# Nanobody substitutions against small ribosomal subunit protein eS24

Target, eS24: MDKAAVVVRTRKVLTNRLLSRKQFVVEVVHPGKANVSKKDLKTTIAKLHKVADPETIFLFGFKTDFGGGKSTGFGLIYDNLEIAKKYEPKYRLARAGLYTKPQTSRKQRKEKKNRLKKAGKKTAKK

Starting nanobody, numbered sequentially: EVQLVESGGGLVQPGGSLRLSCAASGFTLRDRAMSWVRQAPGKGLEWIGTIDRKGKTDYNPSLKSLVTISRDNSKNTLYLQMNSLRAEDTATYYCAASPEDDDDSTYVIMAYWGQGTTVTVSS

A model of the two together, with the target as the first chain:
Amino acid sequence: MDKAAVVVRTRKVLTNRLLSRKQFVVEVVHPGKANVSKKDLKTTIAKLHKVADPETIFLFGFKTDFGGGKSTGFGLIYDNLEIAKKYEPKYRLARAGLYTKPQTSRKQRKEKKNRLKKAGKKTAKK
Amino acid sequence: EVQLVESGGGLVQPGGSLRLSCAASGFTLRDRAMSWVRQAPGKGLEWIGTIDRKGKTDYNPSLKSLVTISRDNSKNTLYLQMNSLRAEDTATYYCAASPEDDDDSTYVIMAYWGQGTTVTVSS
Repeated sequence: MDKAAVVVRTRKVLTNRLLSRKQFVVEVVHPGKANVSKKDLKTTIAKLHKVADPETIFLFGFKTDFGGGKSTGFGLIYDNLEIAKKYEPKYRLARAGLYTKPQTSRKQRKEKKNRLKKAGKKTAKK
Repeated sequence: EVQLVESGGGLVQPGGSLRLSCAASGFTLRDRAMSWVRQAPGKGLEWIGTIDRKGKTDYNPSLKSLVTISRDNSKNTLYLQMNSLRAEDTATYYCAASPEDDDDSTYVIMAYWGQGTTVTVSS
């Protein structure tokens, strides 16, 4: 068998209509040494729950058992990405590449950007 | 609809043998990788072994001498033969299947589960 075998179970699935999402526990059994990436898990969970866009799936809070063969974590599936961006905490959106933390903490950074008027007068904010 | 139903569990004496079955419906077993996993009371999941689409098996090294996985494609059924059973083999036993044929994924991921069948090894 050329590919590593992994067994994944979602448990305690709860539909949260207020937040338009499903919530569940994820159990992963990965015999061997390497942990399974969250990307591969999202793809599998999308197939299991018939989710069209794996970007609406958020996985977090994974803890690996002593010995490294089993992990348990938590998962959410939002109805769509717009709802996810509305309700999902920004730090988890940032991990998924869906949110960029603004650099507004110091006006010194804004003053450095104002200096860019000498170099081409482009605002790099997108 | 994909369904997996385990059966064959029950009470067995130490040193005994038992064969568990996992009947599949809604898909053809031949097209999927399949695994057996168990969970002892109050314990986490423990992988037993996997059989791929070509019939090649891979086992948990600590259980390899005690278990054999096979399947009968004509009955669409997966089997787990267990021998020399001990009290620590008391658990709920589950079969699990991959959702579909794998394309380019790094792993063969089993995500469809049965409800389990309970094996109790006790005098």

All structures and binding effects here were predicted by computation, and experiments might show something different.

## Step 1: D52->W and M110->F

In the binder, CDR2 residue D52 touched target M1, while CDR3 residue M110 lay against target A5 and V7 and paired its backbone with V6 and V8. Following these substitutions, the binder was predicted to bind more tightly, and it became the current lead.

W52 covered target K3, A4 and A5, and F110 kept the A5 contact and backbone pairing. Binder T106 gained a backbone hydrogen bond to target A4. The broad tryptophan ring may have steadied this strand, although neither substitution was tested alone.

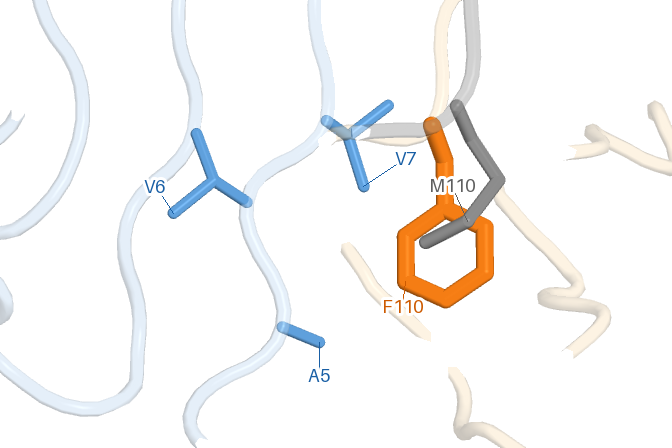
M110->F beside target A5, V6 and V7, with the old side chain gray, the new one orange and the target blue. Throughout, dashed lines are the polar contacts of just the one model drawn; the discussion ignores those that don't recur across predictions.

## Step 2: D101->T and D103->Y

In CDR3, D101 had no stable target contact and D103 only grazed target K3. The substituted form was predicted to grip about as tightly as the current lead, which was kept. T101 stayed free and Y103 made a backbone hydrogen bond to target K3, suggesting that neither acidic side chain mattered much.

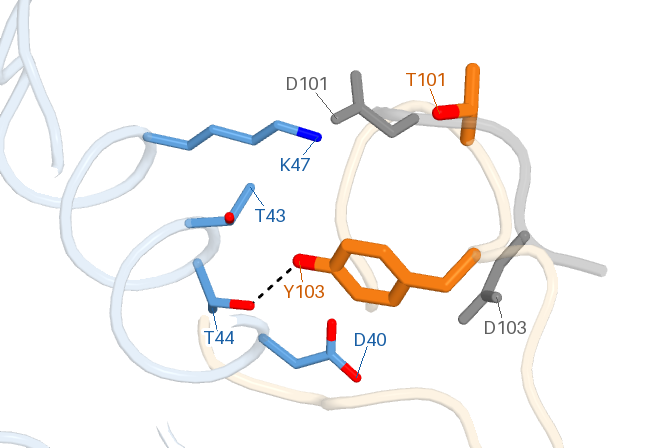
D101->T and D103->Y with target D40, T43, T44 and K47.

## Step 3: D104->E and F110->W

Binder D104 brushed target K3, and F110 rested on target A5 within the paired strand. Under these substitutions, predicted affinity fell sharply. No reliable bound arrangement emerged, so contacts could not explain the loss, though tryptophan may have been too bulky at 110.

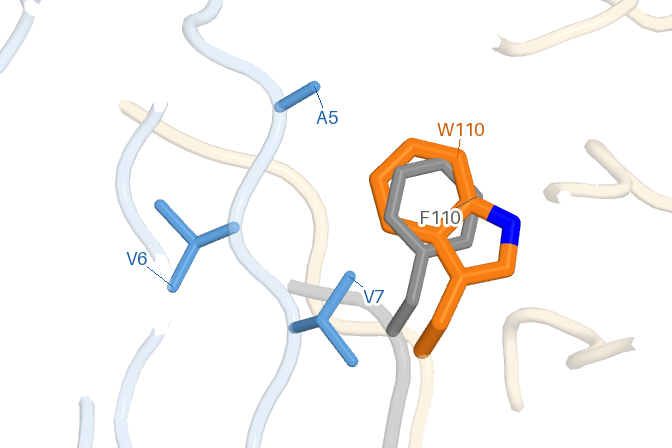
F110->W with target A5, V6 and V7.

## Step 4: D101->E and I109->R

Binder D101 had no steady partner, whereas I109 sat between the target's strand (V6, V8) and helix (D40, T44). With both replaced, the binder was expected to bind far less tightly. E101 remained free, and R109 hydrogen-bonded to target T44 but lost both valines. A charged group probably suited this partly nonpolar groove poorly.

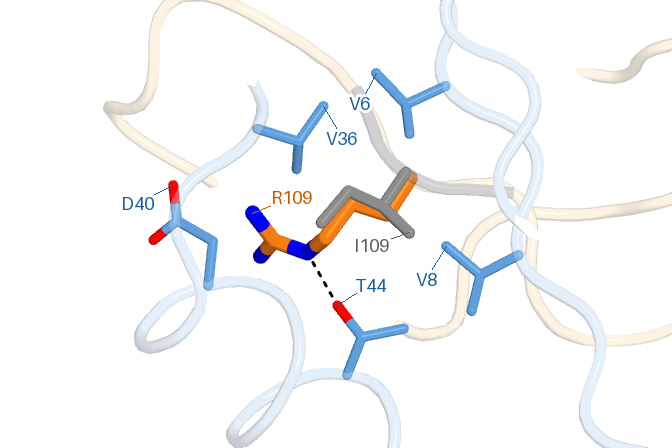
I109->R among target V6, V8, D40 and T44.

## Step 5: P99->E, V108->F and F110->E

In CDR3, P99 touched target K47, V108 paired with the backbone of target A4 and V6, and F110 met target A5. This form had a much weaker predicted grip.

The backbone pairing survived, with E99 against target K47, F108 against K3 and E110 against V7. Placing a carboxylate on the nonpolar strand was a plausible cost, but it could not be separated from the other substitutions.

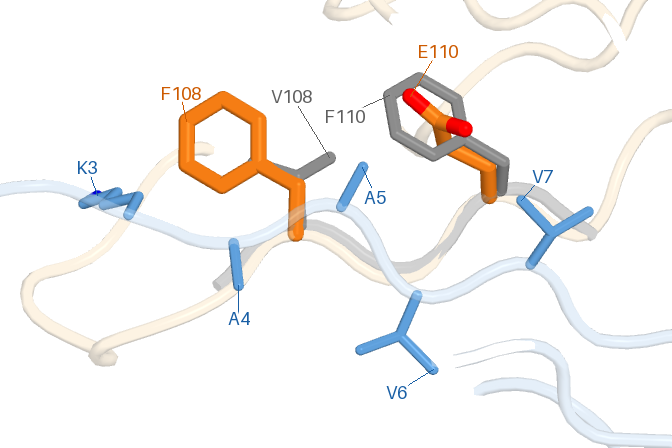
V108->F and F110->E along target K3 through V7.

## Step 6: W52->L and S105->Q

Binder W52 spanned target K3 to A5, while S105 in CDR3 scarcely reached K3. Under this pair, computed affinity moved downward. L52 only skimmed target M1, and Q105 made glancing contact with target K3 and D40. Leucine seemed too small to replace the tryptophan's packing.

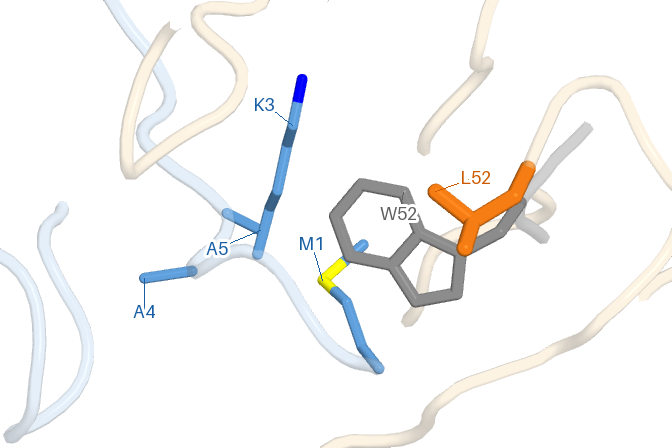
W52->L near target M1, K3, A4 and A5.

## Step 7: Y107->D and F110->R

Binder Y107 nestled against target A4, V6, V36 and D40, hydrogen-bonding to D40 and the S37 backbone, while F110 covered target A5. Following these substitutions, the binder was predicted to bind far less tightly. It could not be placed on the target with confidence, perhaps because charges had replaced both rings on largely nonpolar surfaces.

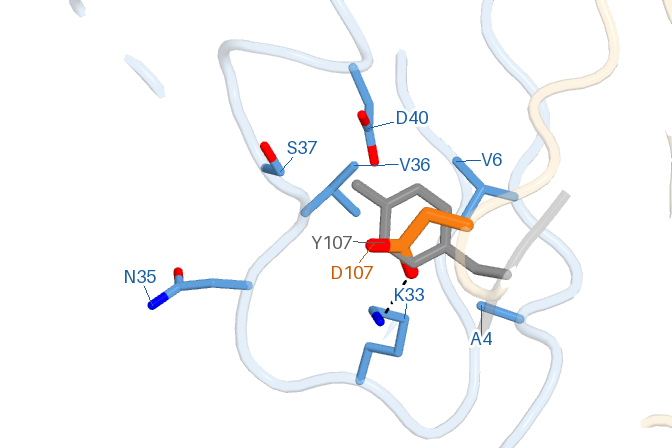
Y107->D with target A4, V6, V36, S37 and D40.

## Step 8: W52->F, T106->P and F110->L

Binder W52 lay over target K3 to A5, T106 bonded to the backbone of target A4, and F110 paired with target V6 and V8. The resulting form gripped much less tightly in the prediction.

The binder shifted position: F52 kept only target K3, P106 moved to target D40, T43 and T44, and L110 lost its bond to target V6. Framework contacts with target V7 and R9 were also lost. Proline lacks an amide hydrogen and restricts the backbone, so it may have disrupted the pairing.

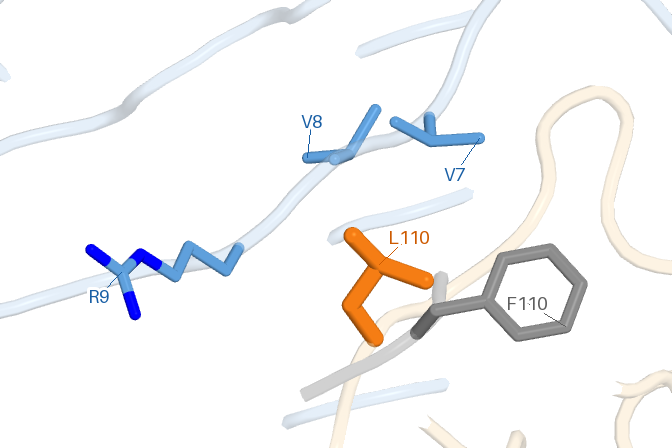
F110->L near target V7, V8 and R9, with the old binder overlaid on the new pose.

## Step 9: M34->I, P99->L and E100->Y

Binder P99 touched target K47, while M34 in CDR1 and E100 in CDR3 had no lasting target contacts. Under these substitutions, predicted affinity moved upward, and all three were carried into the current lead.

L99 reached target T44 as well as K47, and binder A111 gained target L48. I34 and Y100 made no steady contact. Better nonpolar coverage of the helix was a likely reason, though indirect effects from the other positions remained possible.

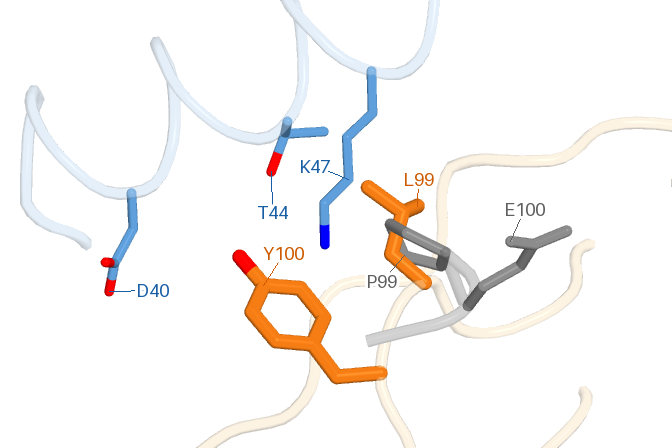
P99->L and E100->Y beside target D40, T44 and K47.

## Step 10: L99->Y and Y107->I

Binder L99 leaned on target T44 and K47, and Y107 contacted target A4, V6, A34, V36 and D40. After both were replaced, the binder was expected to bind less tightly. Y99 retained only T44, and I107 only V6, without the hydrogen bond to D40. Thinner packing at either site could have been responsible.

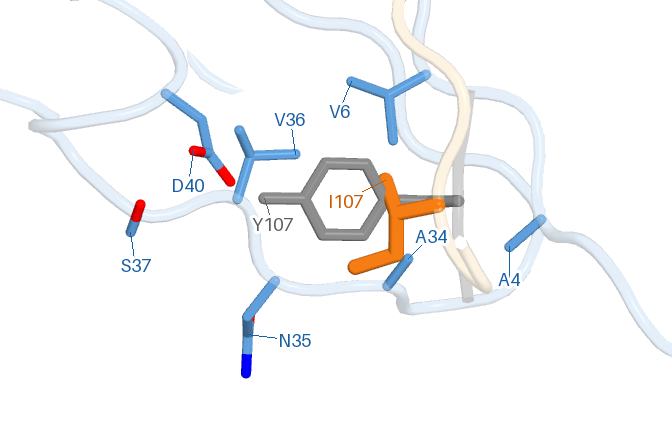
Y107->I with target A4, V6, A34, V36 and D40.

## Step 11: L99->Y, D102->Q and A111->T

In CDR3, L99 met target T44 and K47, D102 made a backbone hydrogen bond to target K3, and A111 touched target L48. This form had a looser modelled grip.

Y99 held only K47, Q102 preserved the bond, and T111 traded L48 for target V8 and T44. Tyrosine again failed to span both helix residues, suggesting that leucine fitted better.

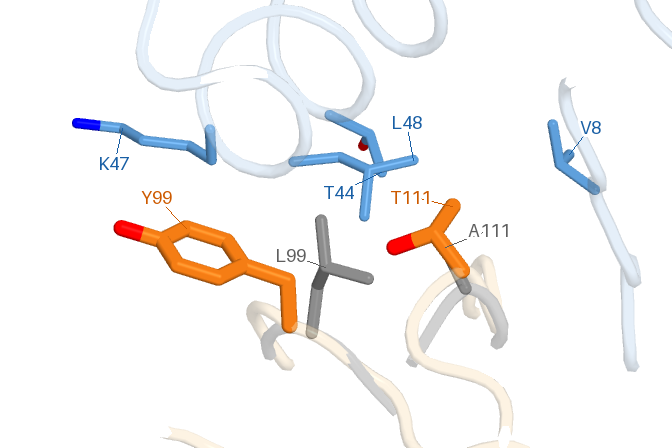
L99->Y and A111->T near target V8, T44, K47 and L48.

## Step 12: T50->D and F110->S

Binder T50 in CDR2 grazed target A5, and F110 now covered both A5 and V7. Under these substitutions, computed affinity declined. D50 pressed against A5, while S110 kept V7 and the backbone pairing but lost A5. Polar groups were probably a poor match for this hydrophobic patch.

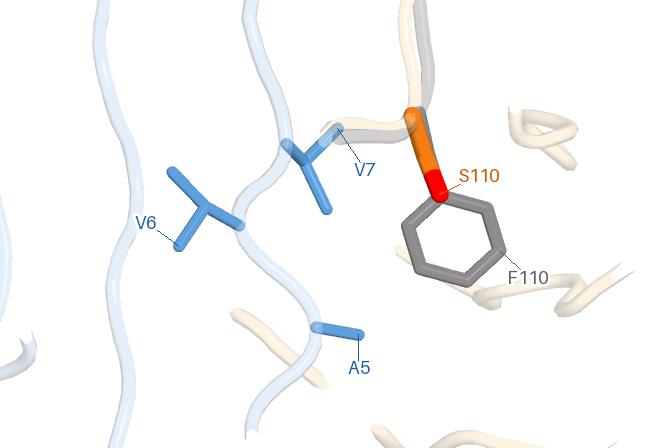
F110->S beside target A5, V6 and V7.

## Step 13: D103->G and F110->M

Binder D103 brushed target K3, and F110 lay on target A5 and V7. Following these substitutions, the binder was predicted to bind about as tightly, and the current lead stood.

G103 remained peripheral, and M110 kept A5 and the backbone pairing. The original methionine thus seemed adequate, hinting that W52 had mattered more in step 1.

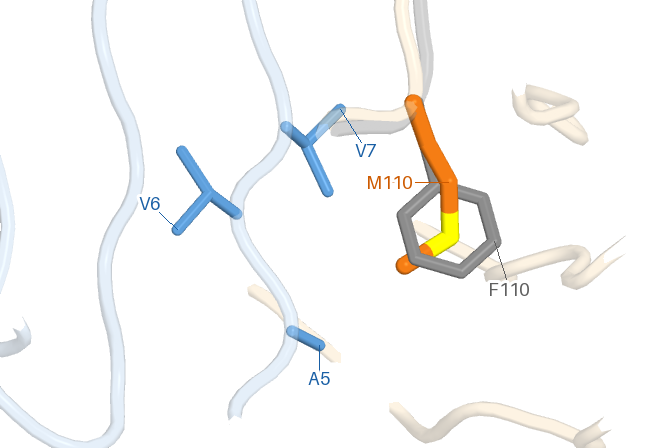
F110->M with target A5, V6 and V7.

## Step 14: S35->M and F110->D

Binder S35 in CDR1 lightly touched target A5, which F110 covered along with V7. The substituted form was predicted to grip far less tightly. Its placement was too uncertain to read contacts from, but a buried charge at 110 and crowding at 35 were both plausible causes.

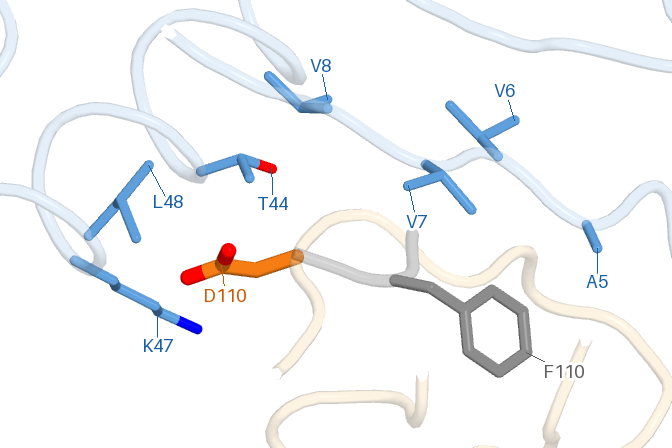
F110->D with target A5 through V8, T44, K47 and L48.

## Step 15: L99->N and Y107->F

Binder L99 rested on target T44 and K47, and Y107 supplemented its ring packing with a hydrogen bond to target D40. Under this pair, predicted affinity dropped. N99 hardly reached the helix, while F107 kept most of the packing but lost the bond. Either the smaller nonpolar surface at 99 or the missing hydroxyl could have contributed.

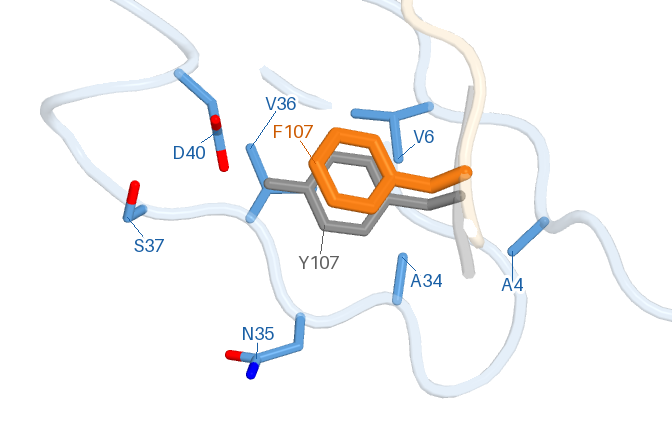
Y107->F among target A4, V6, V36 and D40.

## Step 16: S35->F and D103->E

Binder S35 and D103 made only faint contact with target A5 and K3, respectively. With both substituted, the binder was expected to bind much less tightly.

E103 stayed marginal. F35 reached target A5, V7 and P31, but binder V37 lost target V7 and binder I109 lost target V6. The ring probably wedged into a space that suited a small residue.

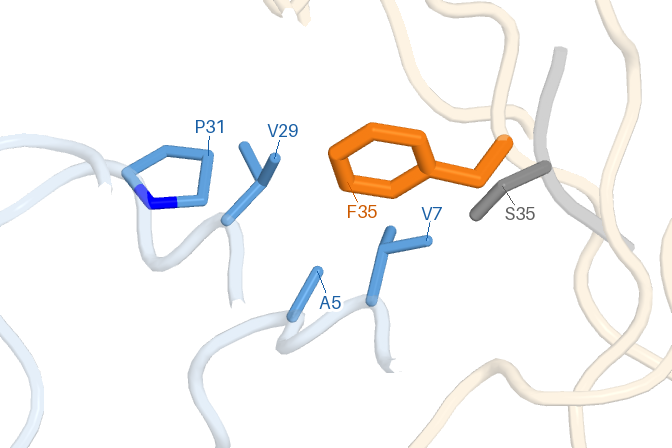
S35->F near target A5, V7, V29 and P31.

## Step 17: Y107->T and I109->M

Binder Y107 touched target A4, V6, A34, V36 and D40, and I109 touched target V6, V8 and D40. This form was predicted to grip more tightly and became the current lead.

T107 exchanged the tyrosine's contacts for target K33, while M109 lay against target V6, D40, L41 and T44. Flexible methionine may have filled the groove better beside a smaller neighbor. Since the other replacements of Y107 had accompanied losses, the gain may have depended on the combination.

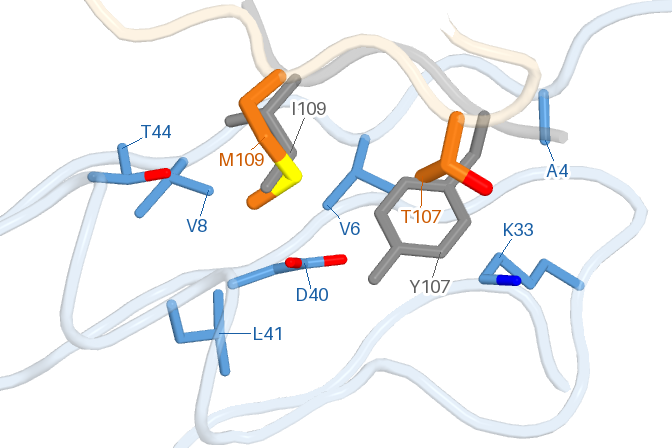
Y107->T and I109->M with target V6, K33, D40, L41 and T44.

## The design with M34->I, D52->W, P99->L, E100->Y, Y107->T, I109->M and M110->F

The best design combined steps 1, 9 and 17 and was predicted to bind far more tightly than the starting nanobody.

Final sequence: EVQLVESGGGLVQPGGSLRLSCAASGFTLRDRAISWVRQAPGKGLEWIGTIWRKGKTDYNPSLKSLVTISRDNSKNTLYLQMNSLRAEDTATYYCAASLYDDDDSTTVMFAYWGQGTTVTVSS

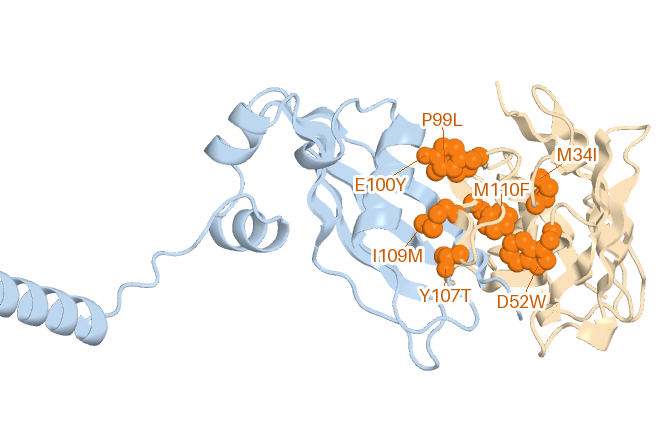
The final complex, with the target pale blue, the binder pale orange and the substituted side chains as orange spheres.

The predictions favored a CDR3 whose backbone at 106, 108 and 110 paired with target A4, V6 and V8, supported by framework V37, Q39, L45 and W113 around target V7 and R9. The preferred binder side chains were tryptophan at 52 over target K3 to A5, leucine at 99 against the helix, and phenylalanine or methionine at 110. Methionine at 109 with threonine at 107 outperformed isoleucine with tyrosine, while 101 and 103 appeared tolerant.

The predictions disfavored designs with charge at 107, 109 or 110, proline at 106, bulk at 35, smaller residues at 52, or tyrosine or polar residues at 99. Designs with tryptophan, leucine or serine at 110 also fared poorly. Because every substitution came with others, these preferences remained inferences from combinations.